Reading the interface between a minibinder and a Streptomyces DNA ligase

The starting design is a helical minibinder of 83 residues that lies against a DNA ligase from Streptomyces, mainly through its third and fourth helices.

Target sequence: MEFPIKVALAQAAPTIPEGPGWWYEPKLDGHRTVLRRTGETVVLYARSGRVVIQHWMDLAVAGMGLRPGTVLDGEAVIWRDGRLDFTAAQSRAASSVTRARALAALYPASYICWDVLQHPDPQIGDCRSRPYTERRALLLELLADVDPPIQAVPATDDRDVAVLWYDALREQGIEGIVCKRDEASYPSGRRREWVKVRHADTLDALVLGFTGPRLRPHHLVLAVGDEGGPARVSARLEPVLAARVGEFLDGAVVMGERRAEGEPYTPVETDLVVEVLAGSGRHGTLTVVRMR

Starting design: GLTQEDKEFLERFKKKVQERASPNELYKMVIEFYNKHPDLIMMRIFYEVIKKFMDKPKLTEEDLEKLYRVMEKMADILKELVR

Predicted structure:
Amino acid sequence: MEFPIKVALAQAAPTIPEGPGWWYEPKLDGHRTVLRRTGETVVLYARSGRVVIQHWMDLAVAGMGLRPGTVLDGEAVIWRDGRLDFTAAQSRAASSVTRARALAALYPASYICWDVLQHPDPQIGDCRSRPYTERRALLLELLADVDPPIQAVPATDDRDVAVLWYDALREQGIEGIVCKRDEASYPSGRRREWVKVRHADTLDALVLGFTGPRLRPHHLVLAVGDEGGPARVSARLEPVLAARVGEFLDGAVVMGERRAEGEPYTPVETDLVVEVLAGSGRHGTLTVVRMR
Amino acid sequence: GLTQEDKEFLERFKKKVQERASPNELYKMVIEFYNKHPDLIMMRIFYEVIKKFMDKPKLTEEDLEKLYRVMEKMADILKELVR
């Protein structure tokens, strides 16, 4: 298994699918994180593949309880004020090492995982080619002796329960439902096998670059949707969001100036995804709502 | 974390759900388990769903069916996570 791995992606859909063979999980509002337990330590990878252990040392310490050779896919989340709090998770992810430690003491993180990518038993090993139901059974076996803050995500094949989760828990930080086929392998880097149904009336957009200063970008240059369309330039970022984007992009590889929609911008190598409102305001304006 | 005592509690709870014990009796059991395990995110999730039913001024027959199904599923899922 090569690191960082290409994480599974979900295709957006407007409705929760029905029929035999569907499994449903709550979509948690946090930061996608791959947890790797090596022989001596824990490594945490963001969705981008960037090592992020410095922000999540509380989860790294918890991960030392896992058997060496374990690789999990999950979400780093923070429960605050009666809900999963994405803003709290984002503040942690964007903070200095010293501030991240202080935040961990005040608002400890949980790691809620839905998949095992590598099992510590050498005869099992890489699980990605196995059916979803086998990977989930292996995950539950691995976690049977593991205490919070590492926990498996709940899952059900009862669509009516999934609909209740979807309808009842929006205010508690369940942003939707992830739907998976019982026989499907782990869809490394693809949006084919997993379906997500979200409450948001926003779209996901991949960040291609930015305008203005790196530490406080003025605009983002975006690829909207799952297919390659023309690069679009966002409306000016609100100041707090601009600072958070700048902190996220710190150390990212930048390239020479390009143009999109007549605006010069700095291309950046990043897996940063943002949510945008399309069509609001003036004629097709993209407003960046938050980072993912 | 979850113990053999917790597993036995969840088995008793599931049995009472299957027997259609009153929603108020079952809700007291949910609160008891929630208070024992406030660090379990999935228990917080289940508690919030069940609370939304119990906060309704009236439970219709359909509401009751959904509530019992959620409670039984909660017990099954939590039992999978007991050591």
């Amino acid at each position: 298994m090569e690191f960082p791995i290409k994480v599974a992606l979900a295709q957006a859909a407007p409705t929760i699918p029905e029929g035999p063979g569907w499994w449903y999980e709550p979509k948690l509002d946090g930061h996608r994180t791959v947890l790797r337990r090596t022989g001596e330590t824990v490594v945490l990878y963001a969705r981008s593949g960037r090592v992020v252990i410095q922000h999540w040392m509380d989860l790294a310490v918890a991960g030392m309880g896992l058997r060496p050779g374990t690789v999990l896919d999950g979400e780093a989340v923070i429960w605050r004020d009666g809900r999963l709090d994405f803003t709290a998770a984002q503040s942690r992810a964007a903070s200095s090492v010293t501030r991240a430690r202080a935040l961990a003491a005040l608002y400890p993180a949980s790691y809620i995982c839905w998949d095992v990518l590598q099992h510590p038993d050498p005869q099992i090993g890489d699980c990605r080619s196995r059916p979803y139901t086998e990977r989930r059974a292996l995950l539950l076996e691995l976690l049977a002796d593991v205490d919070p803050p590492i926990q498996a995500v709940p899952a059900t094949d009862d669509r009516d329960v999934a609909v209740l989760w979807y309808d009842a828990l929006r205010e508690q930080g369940i942003e939707g439902i992830v739907c998976k086929r019982d026989e499907a392998s782990y869809p490394s880097g693809r949006r084919r096998e997993w379906v997500k149904v979200r409450h948001a009336d926003t779209l996901d957009a991949l960040v291609l670059g930015f305008t203005g200063p790196r530490l406080r970008p003025h605009h983002l240059v975006l690829a909207v949707g799952d297919e390659g369309g023309p690069a679009r330039v966002s409306a000016r970022l609100e100041p707090v969001l601009a600072a958070r984007v700048g902190e996220f992009l710190d150390g990212a590889v930048v390239m020479g100036e390009r143009r999109a929609e007549g605006e010069p911008y700095t291309p950046v190598e990043t897996d940063l995804v943002v949510e945008v409102l399309a069509g609001s305001g003036r004629h097709g304006t993209l407003t960046v709502v938050r980072m993912r | 974390g979850l113990t053999q005592e917790d597993k036995e509690f969840l088995e008793r709870f599931k049995k009472k759900v299957q027997e259609r014990a009153s929603p108020n009796e079952l809700y007291k059991m949910v609160i008891e388990f929630y208070n024992k395990h406030p660090d379990l995110i999935m228990m917080r999730i289940f508690y919030e769903v069940i609370k939304k039913f119990m906060d309704k001024p009236k439970l219709t027959e359909e509401d009751l069916e959904k509530l019992y199904r959620v409670m039984e599923k909660m017990a099954d899922i939590l039992k999978e996570l007991v050591r």

All structures and effects described here come from computational prediction and assessment of the interface, not from measurement.

At the entrance to helix 3, binder D39 and I41 make backbone hydrogen bonds to target Q151, and I41 nestles among target W79, L84 and I112. Binder M42, I45, F46 and V49 cover a nonpolar patch comprising target P154, W165, L169 and I174. On helix 4, binder R69 forms salt bridges with target D158 and D160, while binder I77 rests against target P154. This design is the current lead until a variant outranks it.

The first variant, L40V, leaves predicted binding essentially unchanged and is set aside. Leucine and valine both only graze target P148 and Q151 from this binder loop, so shortening the side chain probably gives up little.

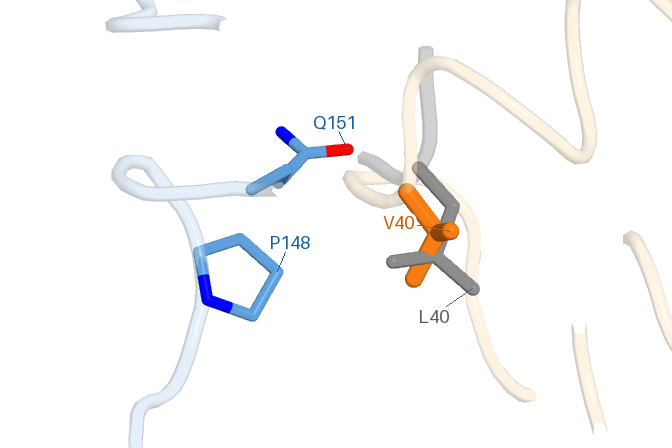
L40V near target P148 and Q151, with the old side chain gray, the new one orange and target residues blue. In every panel, a dashed line is a polar contact in that particular model; the text counts only contacts that most of the models share.

Y47L/R83E is predicted to boost binding and becomes the current lead. Binder position 47, in helix 3, has no lasting contact with the target as either residue. At the binder's C terminus, glutamate only brushes target A144, where arginine sat more closely, and elsewhere binder K73 gains contact with target D158. These shifts do not clearly explain the gain, and neither change can be credited alone.

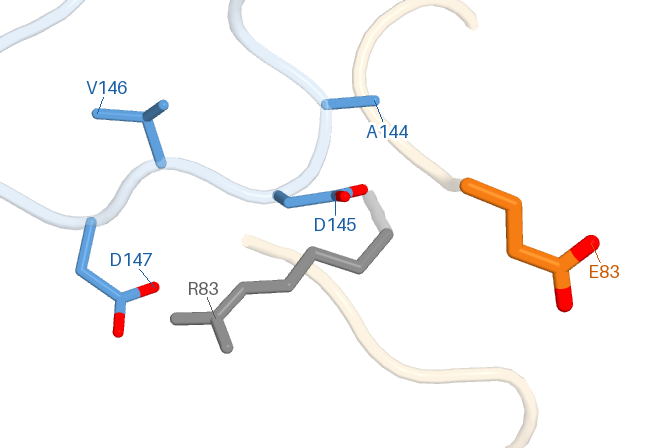
R83E beside target A144, D145, V146 and D147.

With R69K, the predicted stability of the complex stays about level, and the lead keeps arginine. In the current lead this helix 4 residue pairs with target D158, whereas lysine forms salt bridges with both D158 and D160. Either positive side chain seems to suit this acidic patch, and the extra pairing brings no evident advantage.

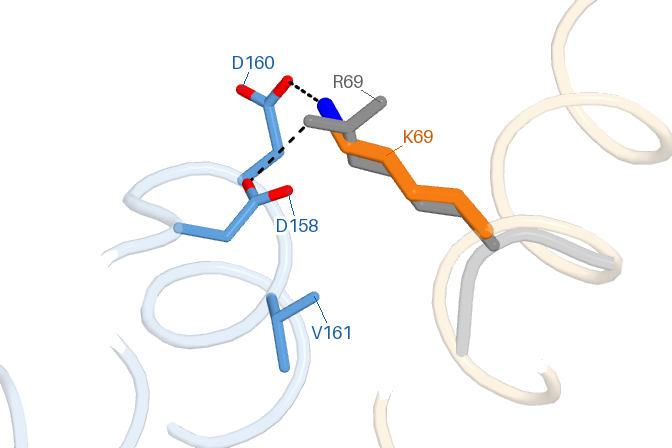
R69K facing target D158, D160 and V161.

I77M is predicted to stabilize the complex and is carried forward. Isoleucine on binder helix 4 meets target P154 and W165; methionine keeps W165 and trades P154 for A155 and T156. Its longer, flexible chain may follow this target loop more comfortably in the present design.

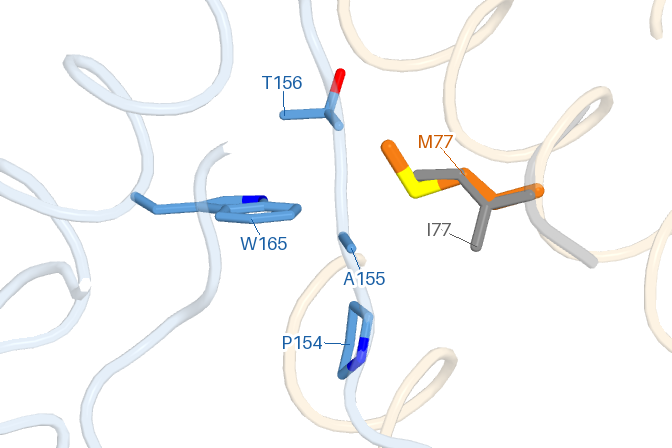
I77M among target P154, A155, T156 and W165.

The pair I41V/L81M is predicted to diminish binding sharply and is dropped. Binder V41 retains target I112 and the backbone hydrogen bond to Q151, but loses target W79. On binder helix 4, M81 reaches target A152, where leucine only skimmed L140 and A144. Valine is one carbon smaller than isoleucine, so lost contact with the tryptophan is a plausible cause, although the change at 81 could also contribute.

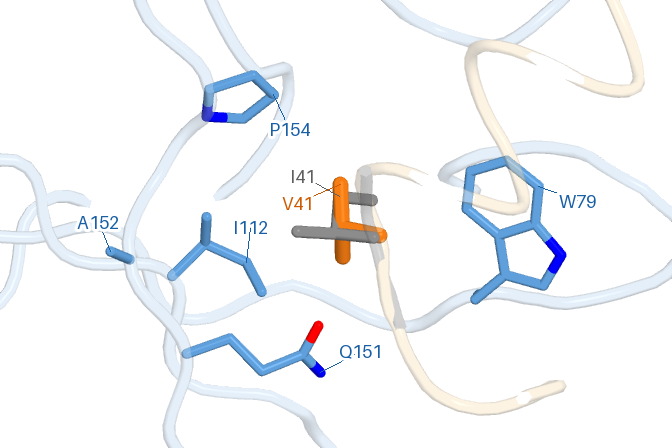
I41V with target W79, I112, Q151 and P154.

M77W strongly destabilizes the modelled complex, so methionine stays. Tryptophan lies against target P154 and gives up A155, T156 and W165. The disturbance spreads: despite some new contacts along helix 3, binder I45 loses target P154 and W165, and binder K73 loses its salt bridge to target D158. The rigid double ring is probably too bulky to fit without shifting both helices.

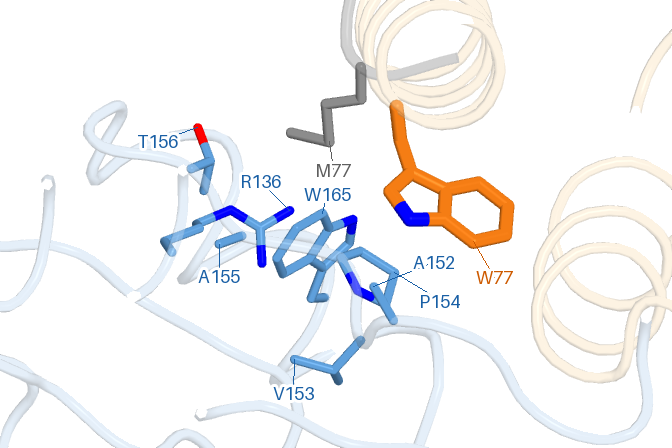
M77W beside target P154, A155, T156 and W165.

For D39W/K73Y, the prediction is greatly diminished binding, and neither change is kept. Binder W39 preserves the backbone hydrogen bond to target Q151 but leaves P148. Binder Y73 still touches target V161 but, lacking a positive charge, cannot keep the salt bridge to D158. Binder I45 and K66 also lose contacts. Both changes put a large aromatic group in place of a charged one, and their costs cannot be separated here.

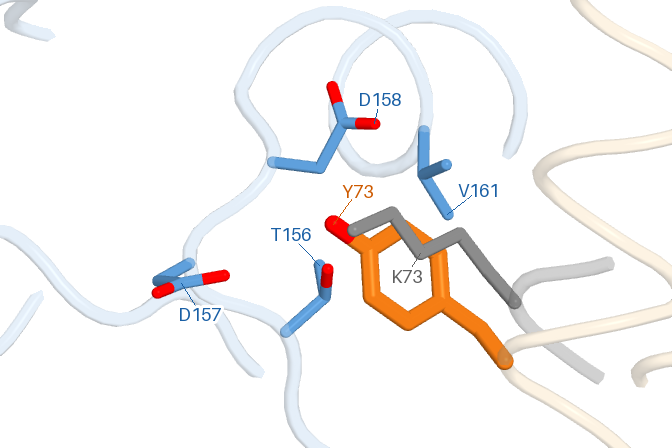
K73Y near target T156, D157, D158 and V161.

M42H is predicted to boost binding, making this variant the current lead. Both side chains sit against target P154 from early in helix 3, and neighbouring binder I41 now reaches that proline too. Flat rings often stack well against proline, so histidine may seat this end of the helix more snugly.

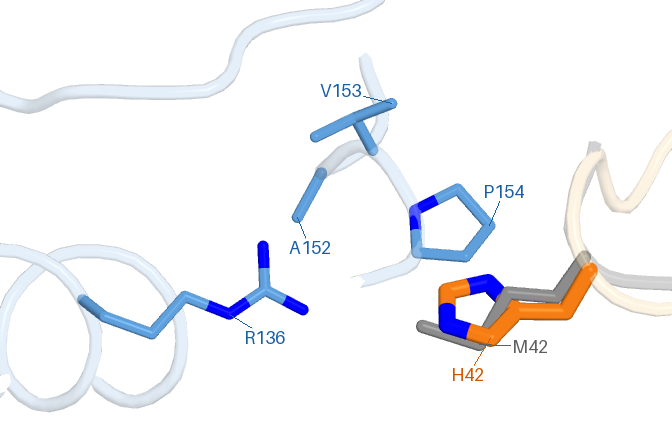
M42H beside target R136, A152, V153 and P154.

The reversal M77I has little effect on predicted binding, and the lead retains methionine. Isoleucine makes only glancing contact with target A155 and T156, where methionine lay against T156 and W165, and the salt bridge from binder K73 to target D158 disappears. The contacts do not explain why this costs so little. Methionine's earlier advantage may depend on the surrounding sequence, which now includes binder H42.

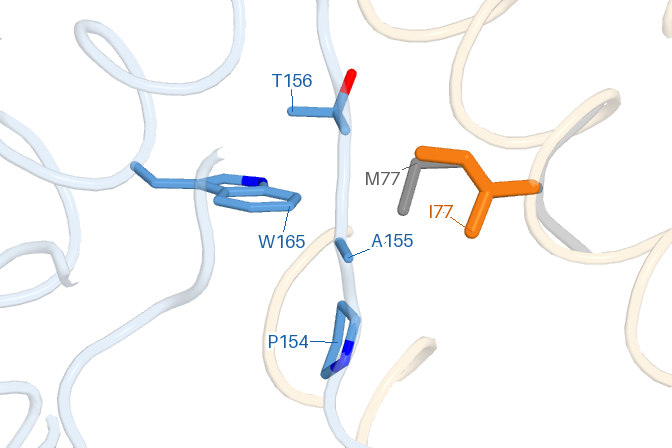
M77I among target P154, A155, T156 and W165.

I41Q is predicted to destabilize the complex severely and is discarded. Isoleucine touches target W79, I112, Q151 and P154; glutamine keeps only W79 and loses the backbone hydrogen bond to Q151. Binder H42 moves onto target I112 and Q151, while binder R44 and I45 lose contacts, suggesting a shifted pose. A polar amide is likely a poor match for this largely hydrophobic site, and as a single change it ties the loss to position 41.

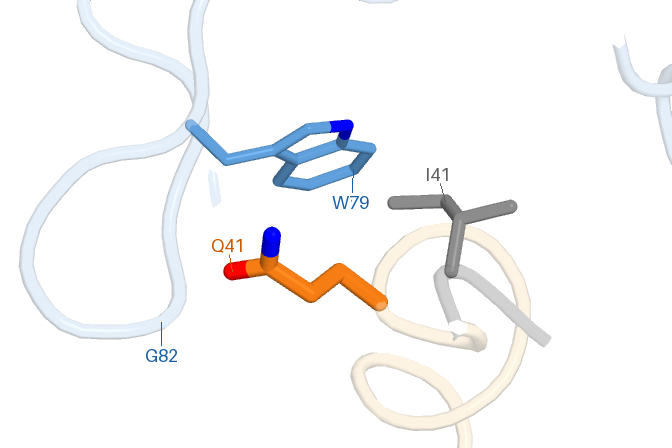
I41Q near target W79 and G82, with the old binder laid onto the new pose.

Together, S22D/R69H/M77I/E83R are predicted to stabilize the complex, and all four pass into the current lead. Binder loop position 22 has no persistent target contact before or after. Binder H69 replaces arginine's salt bridges with a hydrogen bond to target D158, binder I77 keeps target W165 but not T156, and the restored binder R83 forms a salt bridge with target D145. Binder M74 also gains target W165, and binder G1 switches its backbone hydrogen bond from target D147 to A144. Placing a positive charge beside D145 makes chemical sense, but the gain belongs to the combination.

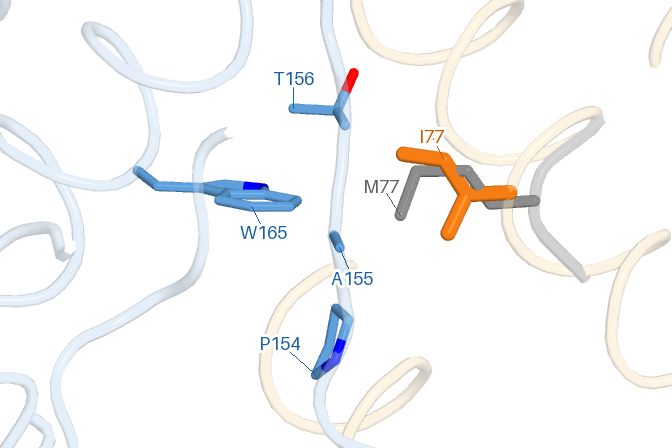
M77I, one of this variant's changes, with target P154, A155, T156 and W165.

G1M neither boosts nor diminishes predicted binding appreciably, and glycine remains. At the binder's N terminus, a backbone hydrogen bond with target A144 gives way to light contact along A144 to D147. Binder F46 gains target V161 and W165 while parts of helix 4 lose contact, so gains and losses may offset each other.

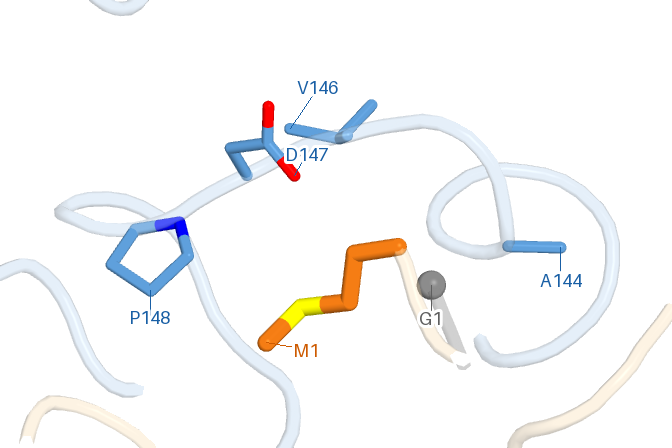
G1M beside target A144, V146, D147 and P148.

After M74V, the modelled complex is about as stable as before, and the change is not adopted. The shorter valine on helix 4 no longer reaches target W165, and binder I77 loses that contact too. These contacts appear dispensable, perhaps because binder I45 still covers the tryptophan.

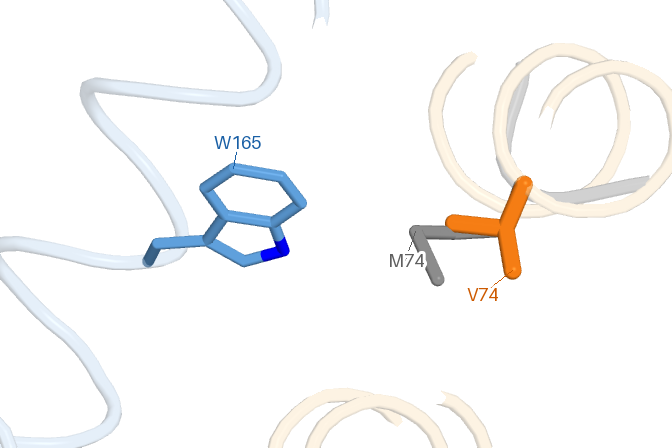
M74V next to target W165.

G1M/I45F/V70I/I77M comes out roughly even with the current lead in predicted binding and does not replace it. Binder F45 adds target L28, W79 and I174 but leaves W165. Binder M1 makes a backbone hydrogen bond to target D147 in place of A144, binder I70 meets target V161 and L164 just as valine did, and binder M77 adds target P154 and A155. Binder M74 and E80 lose contacts. The larger hydrophobic side chains seem tolerated as a group, but touching more of the target does not by itself improve a design.

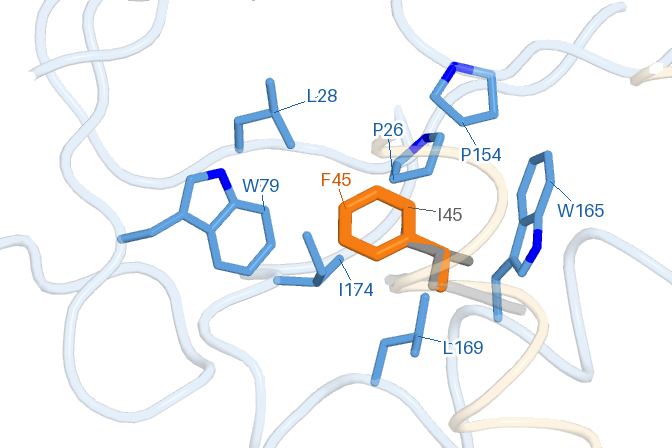
I45F among target P26, L28, W79, P154, W165, L169 and I174.

L40E/I45T/E48D/K73Q is predicted to diminish binding, so the lead stands. Binder T45 keeps target L169 but loses target P26, P154 and W165, and neutral binder Q73 stays beside target D158 without a salt bridge. Binder position 40 remains marginal, while D48 keeps target Q172 and adds L169. Thinner hydrophobic cover at 45 and the lost charge at 73 are reasonable suspects, though neither is tested alone.

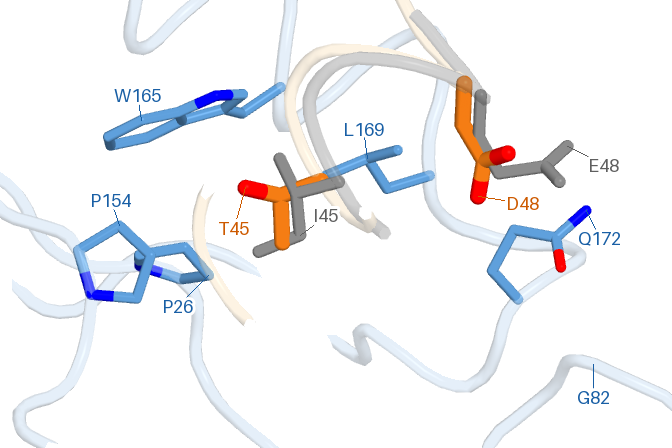
I45T and E48D with target P26, P154, W165, L169 and Q172.

H69Y makes no clear difference to predicted stability, and histidine is retained. Tyrosine preserves the hydrogen bond to target D158 and extends to D160. Elsewhere binder E48 gains a contact, while binder F53, K73 and E80 lose some. Position 69 appears to accept various side chains that can donate a hydrogen bond to the aspartate.

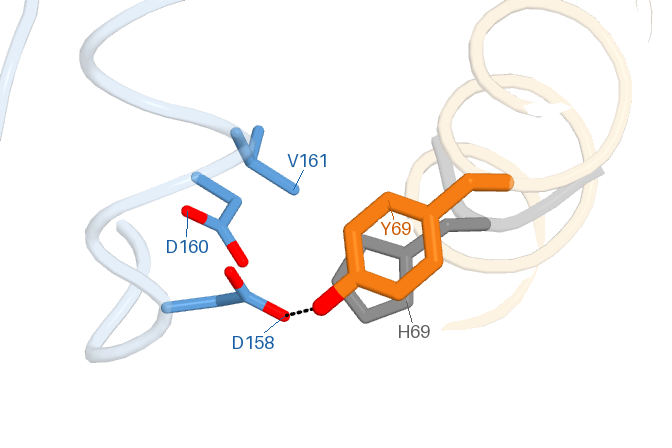
H69Y facing target D158, D160 and V161.

Predicted binding is much the same with T3S, which is not carried forward. Neither threonine nor serine in the binder's N-terminal loop stays in touch with the target, consistent with a mild change outside the interface.

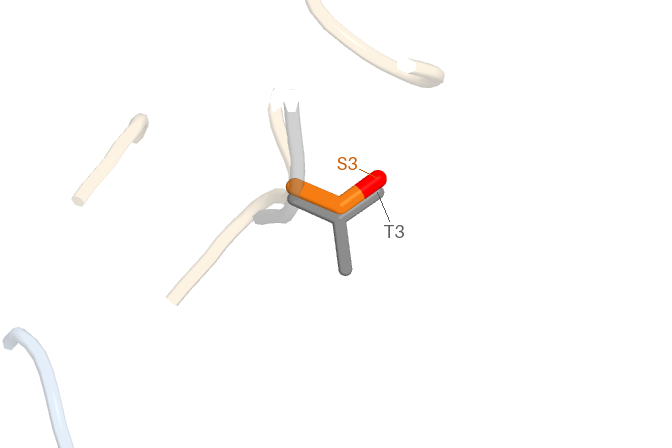
T3S, with no target residue near enough to be drawn.

The best design overall is the lead produced by S22D/R69H/M77I/E83R. Because positions 77 and 83 have returned to their original residues, it differs from the start by S22D/M42H/Y47L/R69H. It is predicted to bind far better than the starting design, and its interface is modelled with confidence.

Final design: GLTQEDKEFLERFKKKVQERADPNELYKMVIEFYNKHPDLIHMRIFLEVIKKFMDKPKLTEEDLEKLYHVMEKMADILKELVR

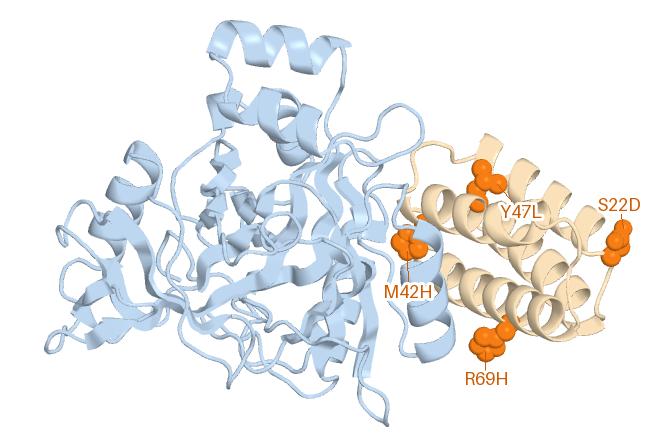
The final complex, with the target pale blue, the binder pale orange and the side chains that differ from the start as orange spheres.

Against this target, the predictions favor a hydrophobic centre on binder helix 3. That means isoleucine at 41, against target W79, I112 and P154, with backbone hydrogen bonds from binder 39 and 41 to target Q151. Histidine is preferred to methionine at binder 42, beside target P154. Binder 45 appears to want a sizeable nonpolar side chain over target P26, P154 and L169, although that evidence comes from combined changes.

On helix 4, the favored designs offer target D158 a hydrogen bond donor at 69 and a lysine at 73, and place isoleucine or methionine at 77, near target W165. Arginine at binder 83 can pair with target D145, though its own contribution is unresolved. The clearest things to avoid are polar glutamine at 41 and bulky tryptophan at 77. With less certainty about the individual changes, the predictions also argue against shrinking 41 or 45 and against replacing the charged residues at 39 and 73 with large aromatics.